Side-chain changes in a minibinder against a response regulator

A leucine on a helix of the target, flanked in sequence by an arginine and a glutamate, put an oily side chain amid charged neighbours. The site around it had the same mixed character, with leucines and alanines among acidic and basic residues. The target was a response regulator transcription factor from Alphaproteobacteria, and the binder was a 64-residue miniprotein.

Target sequence: MTRLLIADDHPIMISGLQAALRDTGFDIVTTASTGEEALARLDARIDIIILDLRMPGMNGIEVLRTLRDRADPRPVVLLTAELSDSLLLDALALRVNGIVLKDRAQESLITCLERVRGGEQSIDPDLLRHAREVTERLEREADPLAALSRREREIAGHIAKGQRNREIAEHLGITEGTVKLYLHRIYGKLNVTSRIELALITRGIFEDE

Starting binder sequence: SKAERKAYRIMNYIINMVKQGKKKSFIRYMVFLLEETLARGVFSPAMRKEVEDFAKYIKENELR

Computed backbone of the complex, before any changes:
């Protein structure tokens, strides 16, 4: 018998979940209508915590964060109508154990709870794929070298290795003057003002070469 | 190592995201990915400390 706390400020949702979980291995022993109430009613009987994101006062992410800050090891499942990119990534970063969309709860909640009880993470694969897509976009936007041409990347790589302009010129078969011209363009593209700042931005990127 | 190179890439992304004024939730997630890389990978003691110090700095000064 697995004991649940459910936090949701919609009584019809709580009643529906109570009915859906009847005669399962899951027993709702505590309910809450706010985040603060959820934390106040949480006791040693509770095995899994189910949180709606949108509640008066503390929202579901804030409750999850509080539990993680307290090092509470209990699994947390978010049950929510929708999930913005920022809330999805916050939930993942807080190591949420499951996410179930409310419009899919009747078909997926019990399976999610079974996996989470077994120590697994249960998040809709479409949400995980979306999180990867958001992450990849953020990485492209944060790539310090995205604006550089191939030649400019080569020069930036030599700077990251600590090479002086003369050494760079010899490696590339060009003049030091030409290296300085490339550096001027690189500084402009990366919005940096010094060789030292450039080297710091590129640290670690070119060690793969 | 491969993990160390990945950690440097993520740290650079975090620095740039801070400069760009990205939402703190996105920066927190990148710090989480950095910490996952640290936990799963093989790091020299010196590099492990550098990554740990960086993550702590970001959390304390940019994410509160």
């Amino acid at each position: 018998m697995t004991r649940l706390l459910i936090a949701d400020d919609h009584p019809i949702m709580i009643s529906g979940l109570q009915a859906a979980l009847r005669d399962t291995g899951f027993d709702i022993v505590t309910t809450a209508s706010t985040g603060e109430e959820a934390l106040a009613r949480l006791d040693a009987r509770i095995d899994i915590i189910i949180l709606d994101l949108r509640m008066p006062g503390m929202n579901g992410i804030e409750v999850l964060r509080t539990l993680r800050d307290r090092a509470d090891p209990r699994p947390v499942v978010l049950l929510t109508a929708e999930l913005s990119d920022s809330l999805l990534l916050d939930a993942l970063a807080l190591r949420v154990n499951g996410i179930v969309l409310k419009d899919r709860a009747q078909e997926s909640l019990i399976t999610c709870l079974e996996r989470v009880r077994g120590g697994e993470q249960s998040i809709d694969p479409d949400l995980l794929r979306h999180a990867r897509e958001v992450t990849e976009r953020l990485e492209r936007e944060a790539d310090p070298l995205a604006a550089l041409s191939r030649r400019e990347r080569e020069i930036a790589g030599h700077i990251a290795k600590g090479q002086r302009n003369r050494e760079i010129a010899e490696h590339l078969g060009i003049t030091e003057g030409t290296v300085k011209l490339y550096l001027h363009r690189i500084y402009g593209k990366l919005n940096v003002t010094s060789r030292i700042e450039l080297a710091l931005i590129t640290r670690g990127i070119f060690e793969d070469e | 190592s491969k993990a160390e190179r990945k950690a440097y890439r993520i740290m650079n992304y975090i620095i740039n995201m801070v400069k760009q004024g990205k939402k703190k939730s996105f920066i927190r997630y990148m710090v989480f990915l950095l910490e996952e890389t640290l936990a799963r990978g093989v790091f020299s003691p010196a590099m492990r400390k550098e990554v740990e110090d960086f993550a702590k700095y970001i959390k304390e000064n940019e994410l509160r």

All structures were computer models, and every effect on binding was predicted from them rather than measured.

At the start, the binder's first helix lay against target residues from Leu138 to Pro144 and from Ile201 to Asp208. Its second helix covered the stretch from Asp85 to Arg95 and also reached the target's Thr135, Leu138 and Glu139. Each step applied changes to the current lead, meaning the best design so far.

Modeling suggested that, upon Y29F, the binder lost affinity for the target. Tyr29, on the binder's second helix, rested against the target's Leu89, Leu92, Ala93 and Thr135, and phenylalanine kept all of these neighbours. The contacts did not explain why removing the hydroxyl hurt. The starting design remained the current lead.

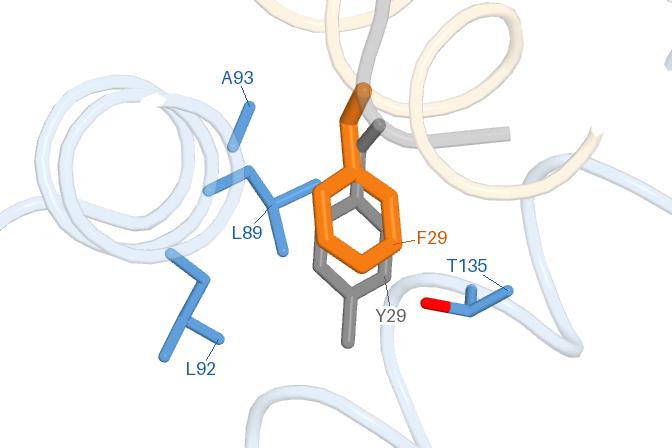
Y29F beside target Leu89, Leu92, Ala93 and Thr135, with the old side chain gray, the new one orange and target residues blue. Each close-up shows one of several predicted models, with close polar atoms joined by dashes; the discussion ignores those that don't recur across predictions.

Relative to the current lead, Y29F/M30F made the predicted interaction stronger. Met30, also on the binder's second helix, had reached only target Glu139, whereas Phe30 met Thr135 and Leu138 as well. The binder's Phe29 kept the tyrosine's contacts, while its Met17 lost touch with target Leu138 and Ala142. Since Y29F alone had hurt, the gain pointed to M30F, whose broad, rigid ring probably covered this target helix better than a flexible methionine. Both changes were carried forward.

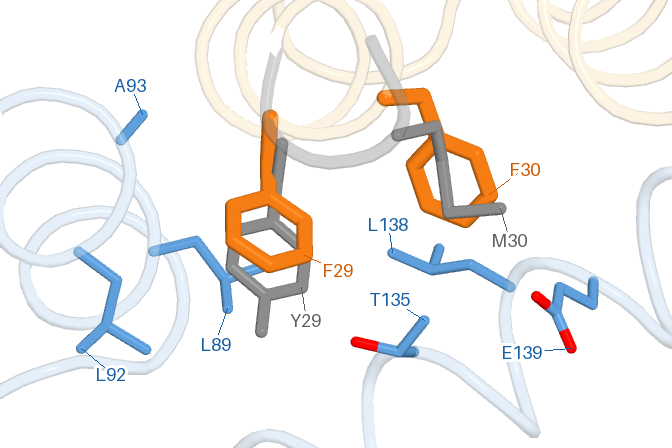
Y29F/M30F with target Leu89, Leu92, Ala93, Thr135, Leu138 and Glu139.

With F26Y, the computed interface was better than that of the current lead. Either ring at this second-helix position lay against the target's Asp85, Ser86, Leu89 and Leu138, and binder Met17 regained contact with Leu138 in this model. Tyrosine may suit such a half-polar patch by offering a ring to the leucines and a hydroxyl to the polar edge, although no new hydrogen bond appeared. The change was kept.

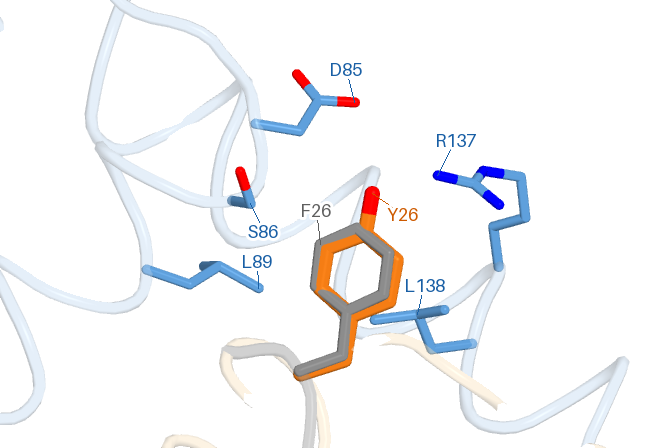
F26Y among target Asp85, Ser86, Leu89, Arg137 and Leu138.

Upon F29V, the binder was predicted to lose much of its affinity. Its Phe29 had spanned target Leu89, Leu92, Ala93 and Thr135, but the valine variant could not be placed reliably on the target. A short, branched side chain probably could not cover this largely nonpolar patch, and valine is also less at home in a helix. Phenylalanine stayed.

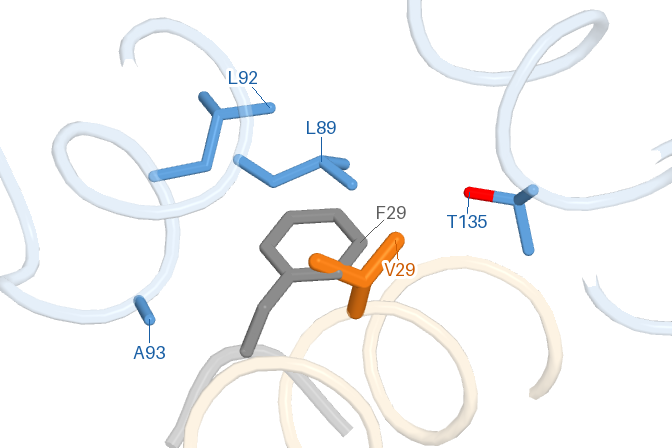
F29V facing target Leu89, Leu92, Ala93 and Thr135.

Compared with the current lead, I15R strengthened the modelled interaction. Neither isoleucine nor arginine at this first-helix position made lasting contact with the target, but the binder's Arg9 gained a hydrogen bond to the backbone of target Gly204. The benefit was presumably indirect, perhaps from a small shift of the helix or from added positive charge near an acidic surface. The change joined the current lead.

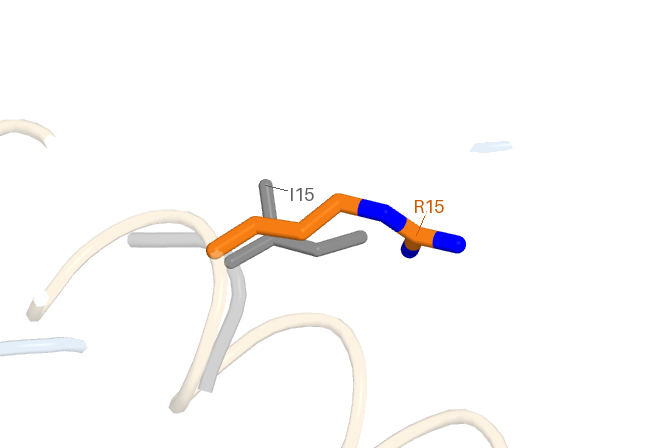
I15R, with no target residue close enough to be drawn.

The predicted interface for M17R/F30M was far worse than that of the current lead. Binder Met17, on the first helix, had only grazed target Ala142, while Phe30 had covered target Thr135, Leu138 and Glu139. No dependable arrangement emerged for the variant. Losing the ring or putting a charge near nonpolar surface could each have contributed, and the pair was dropped.

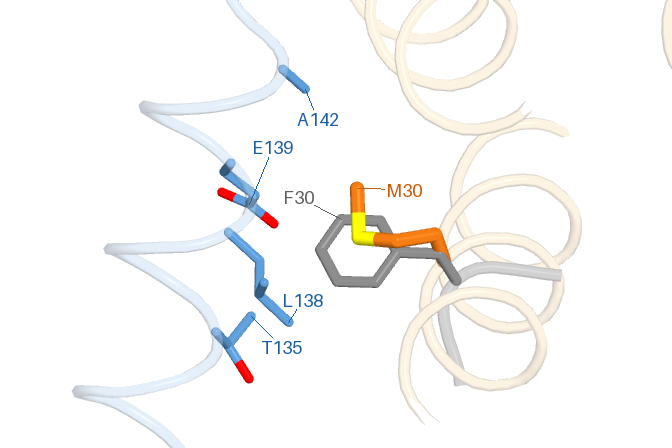
The F30M change with target Thr135, Leu138, Glu139 and Ala142.

Modeling indicated that Y13I/F29A cost the binder a great deal of affinity. Its first-helix Tyr13 had leaned on target Glu139 and Ala142, and its Phe29 on the patch around target Leu89 and Leu92. With an aromatic ring gone from each helix, the binder's position became uncertain. Lost packing was a plausible cause, though the blame could not be divided. Neither change was kept.

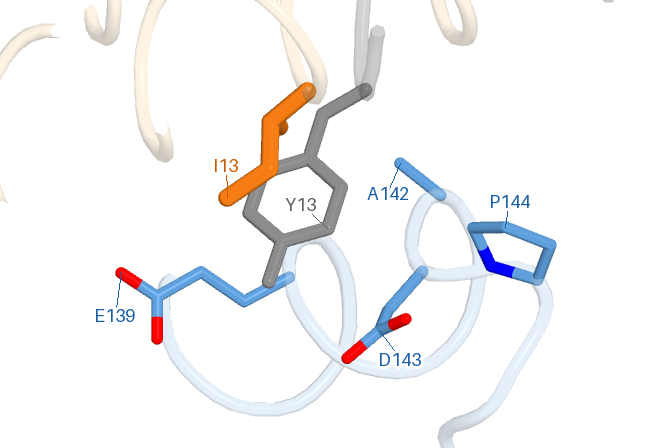
Y13I near target Glu139, Ala142, Asp143 and Pro144.

Against the current lead, F30N made the predicted interaction much weaker. The ring had lain across target Thr135, Leu138 and Glu139, and with asparagine no trustworthy complex was obtained. A small polar amide was probably a poor substitute for a broad nonpolar face next to a leucine. The binder retained Phe30.

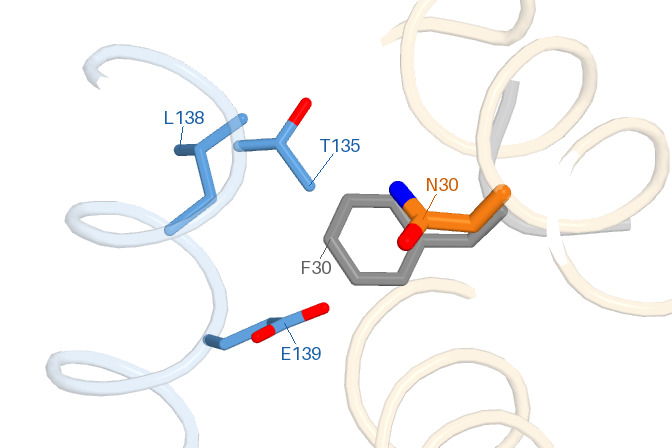
F30N opposite target Thr135, Leu138 and Glu139.

For Y13K, the computed interface fell far below that of the current lead. Lysine preserved the tyrosine's contacts with target Glu139 and Ala142 and even formed a salt bridge to Glu139, while binder Met17 settled against Ala142. The contacts alone therefore did not explain the loss. An exposed salt bridge competes with water and may have been worth less than the fit of the tyrosine. The change was discarded.

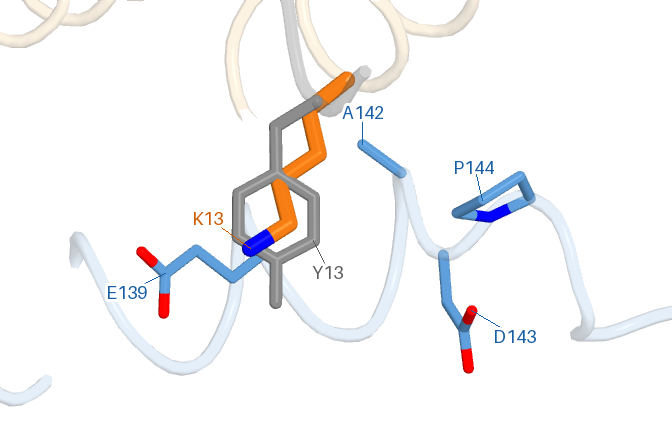
Y13K alongside target Glu139, Ala142, Asp143 and Pro144.

Upon N12D/Y13H, the binder's modelled affinity dropped sharply. Its first-helix Asn12 had formed a hydrogen bond to the backbone of target Ile201, whereas aspartate found no stable partner, possibly because it cannot donate a hydrogen bond as an amide can. Binder His13 still met target Glu139 and Ala142. Further along, binder Tyr8 stopped packing against target Arg203, and binder Arg9 lost its bond to target Gly204. Either change could have been responsible, and both were left behind.

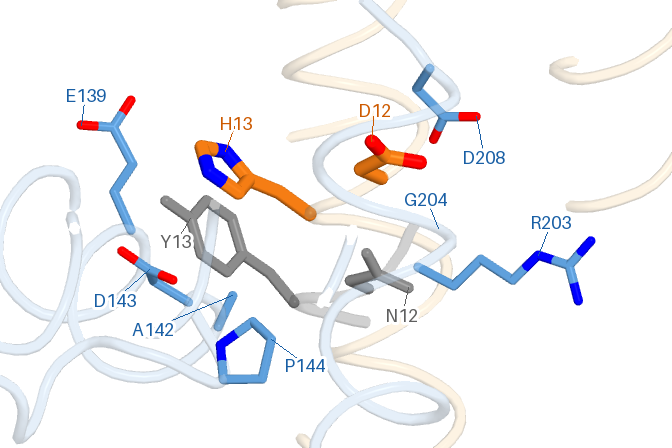
N12D/Y13H with target Glu139, Ala142, Asp143, Pro144, Arg203, Gly204 and Asp208.

Relative to the current lead, Y8L left the predicted interaction about as strong as before. Tyr8, on the binder's first helix, had both touched and hydrogen-bonded to target Arg203, while leucine lay against Gly204 instead. The binder's Glu50 gained a salt bridge to Arg203, and its Arg9 lost the backbone bond to Gly204. These gains and losses may have cancelled. The current lead stayed as it was.

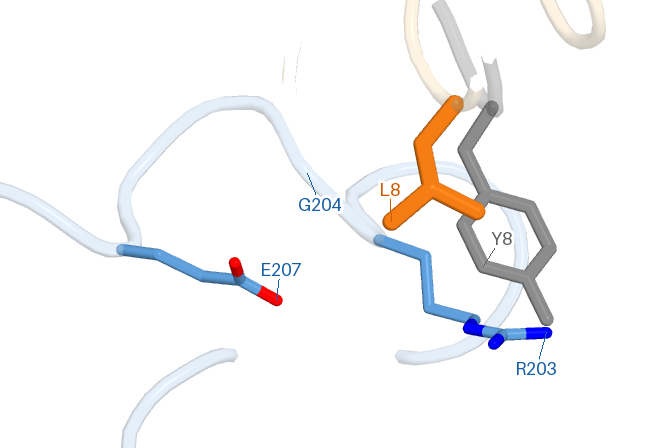
Y8L next to target Arg203, Gly204 and Glu207.

The modelled interface for E36F was much poorer than that of the current lead. Glu36, on the binder's second helix, had formed a salt bridge with Arg95 in a target loop. Phenylalanine made no persistent contact, and binder Phe32 also lost its hold on Arg95. The glutamate may thus have both paired with the arginine and held it against the neighbouring ring. It was retained.

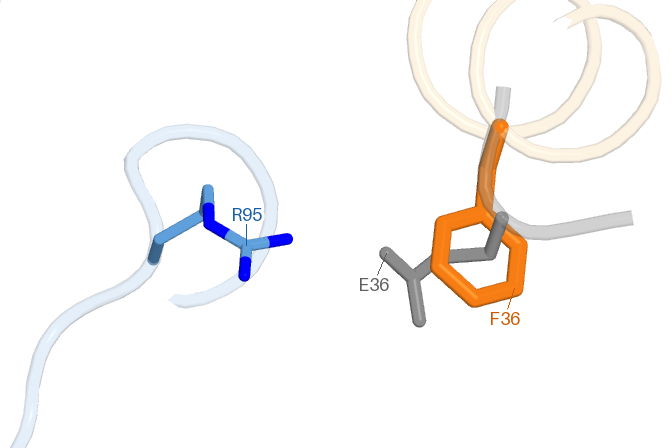
E36F and target Arg95.

Modeling suggested that, with M17L/F30L, the binder lost affinity heavily. Its Met17 had brushed target Ala142 and its Phe30 had met target Thr135, Leu138 and Glu139, but the variant's placement was too uncertain to read new contacts. Leucine is nonpolar yet lacks a flat ring, so shape may have mattered at position 30, although M17L could have shared the blame. The pair was set aside.

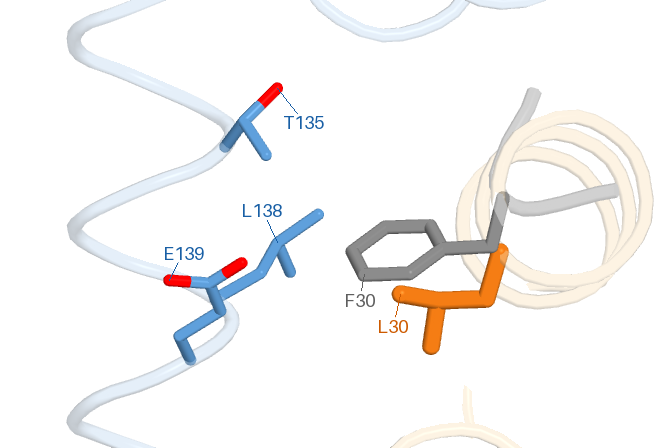
F30L against target Thr135, Leu138 and Glu139.

Compared with the current lead, K22A greatly weakened the computed interaction. Lys22, in the loop between the binder's first two helices, had made a salt bridge with target Glu141. Alanine has neither the reach nor the charge for this, and modeling found no reliable bound arrangement. The charge pair probably helped to fix the loop against the target, and lysine stayed.

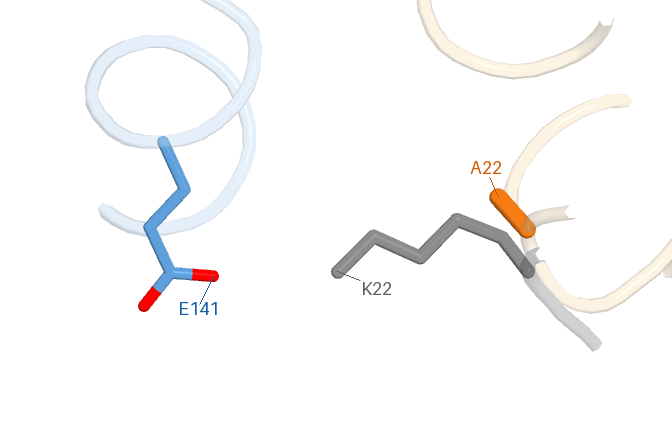
K22A and target Glu141.

With M17L/Q20W, the predicted interface was worse than that of the current lead. Binder Leu17 sat against target Ala142, which methionine had only skimmed. Also on the first helix, Trp20 lay on target Glu141 and Ala142 but gave up the hydrogen bond that glutamine had made to the Glu141 backbone. The packing of binder Tyr8 on target Arg203 and the bond from binder Arg9 to target Gly204 also disappeared. Added bulk apparently did not repay these losses, and neither change was adopted.

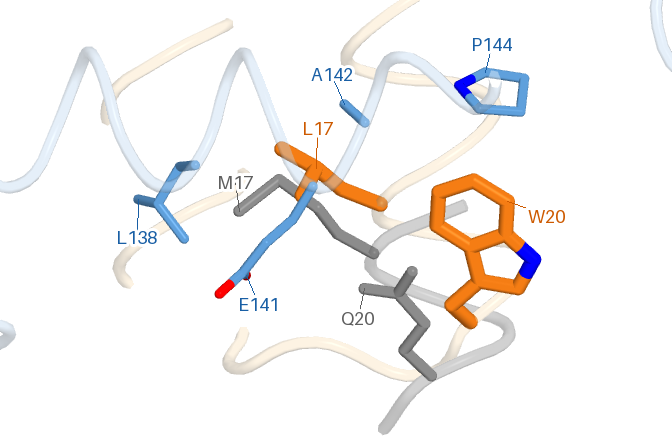
M17L/Q20W near target Leu138, Glu141, Ala142 and Pro144.

Upon K22H/E36Q, the binder was expected to bind far more weakly. Its His22 still touched target Glu141, and its Gln36 just reached target Arg95, but both salt bridges were gone. Glutamine is neutral and histidine mostly so, which suggested that polarity could not stand in for charge, though this step did not separate the two positions. The charged residues were kept.

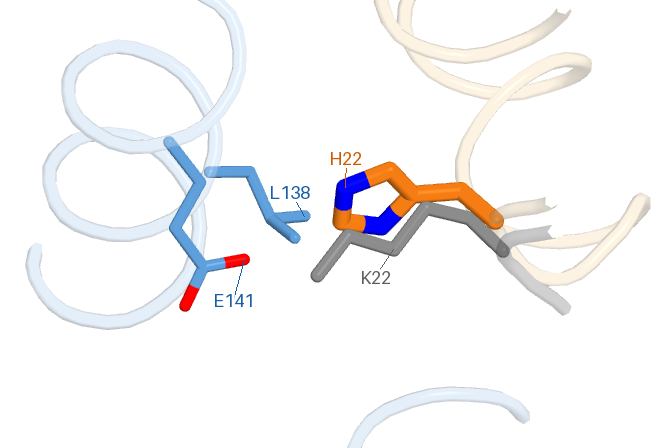
K22H beside target Leu138 and Glu141.

Relative to the current lead, Y13F made the predicted interaction much weaker. Binder Tyr13 had rested on target Glu139 and Ala142, and removing only its hydroxyl left the complex poorly defined. The hydroxyl therefore seemed to matter, but it had shown no hydrogen bond to the target, so the contacts gave no reason. Tyrosine remained.

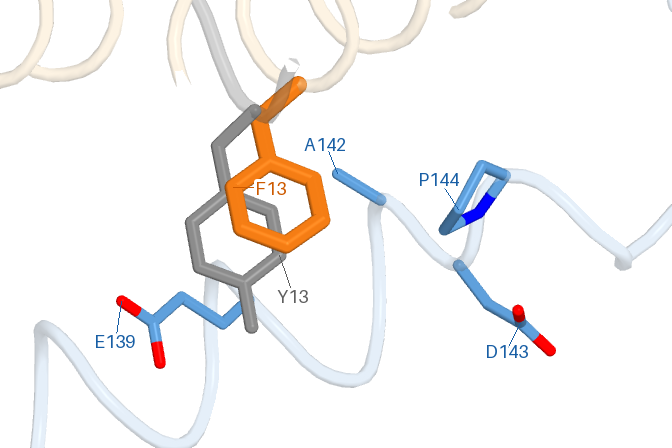
Y13F with target Glu139, Ala142, Asp143 and Pro144.

The computed interface for F30M alone was far worse than that of the current lead. Methionine made only glancing contact with target Glu139 and none with Thr135 or Leu138. Binder Met17 gained contact with target Ala142, while binder Arg9 lost its bond to target Gly204. This reversal supported the inference that the ring's coverage of the target helix drove the earlier gain, and it was not carried forward.

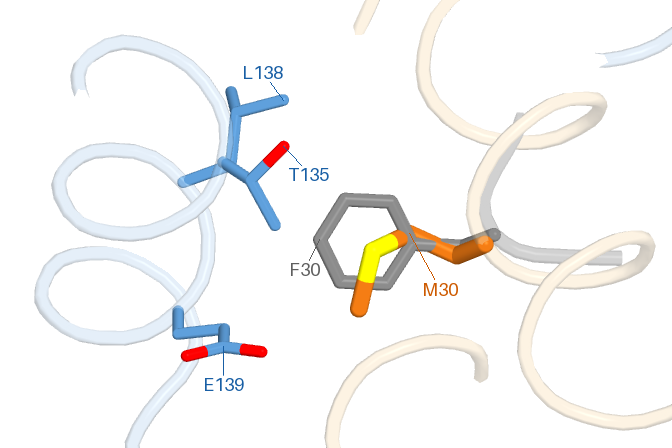
F30M facing target Thr135, Leu138 and Glu139.

The best design overall carried I15R/F26Y/Y29F/M30F. It was predicted to bind far better than the starting design, and its interface was modelled with confidence.

Final binder sequence: SKAERKAYRIMNYIRNMVKQGKKKSYIRFFVFLLEETLARGVFSPAMRKEVEDFAKYIKENELR

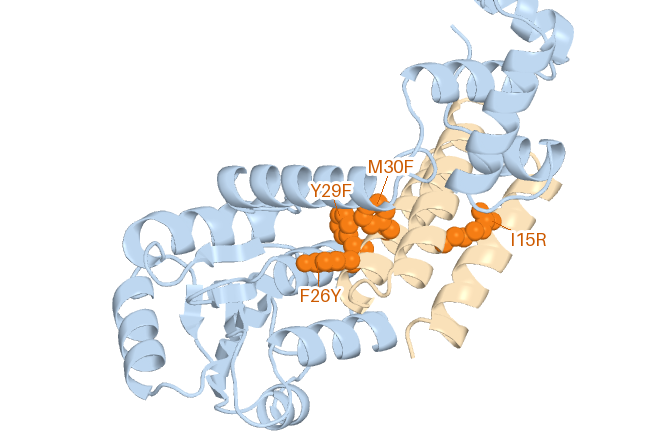
The whole final complex, with the target pale blue, the binder pale orange and the side chains that differ from the start as orange spheres.

For this target, the predictions favored aromatic rings on the binder's second helix, covering the surface around target Leu89, Leu92, Thr135 and Leu138. Phenylalanine at binder position 30 had the clearest support, and tyrosine was preferred to phenylalanine at 26. Position 29 appeared to need a large ring, but tyrosine beat phenylalanine in their only direct comparison and was never tried alongside Phe30. On the first helix, the models favored tyrosine specifically at 13 and arginine over isoleucine at 15, away from direct contact, while position 8 accepted leucine as well as tyrosine.

Around these rings, the predictions favored complementary charges, with binder Lys22 facing target Glu141 and binder Glu36 facing target Arg95. The binder's Asn12 and Gln20, which bonded to the target backbone, also seemed worth keeping, although each was changed only together with another residue. The models argued against smaller side chains at 29 or 30, against replacing Tyr13, and against trading either salt bridge for an uncharged side chain.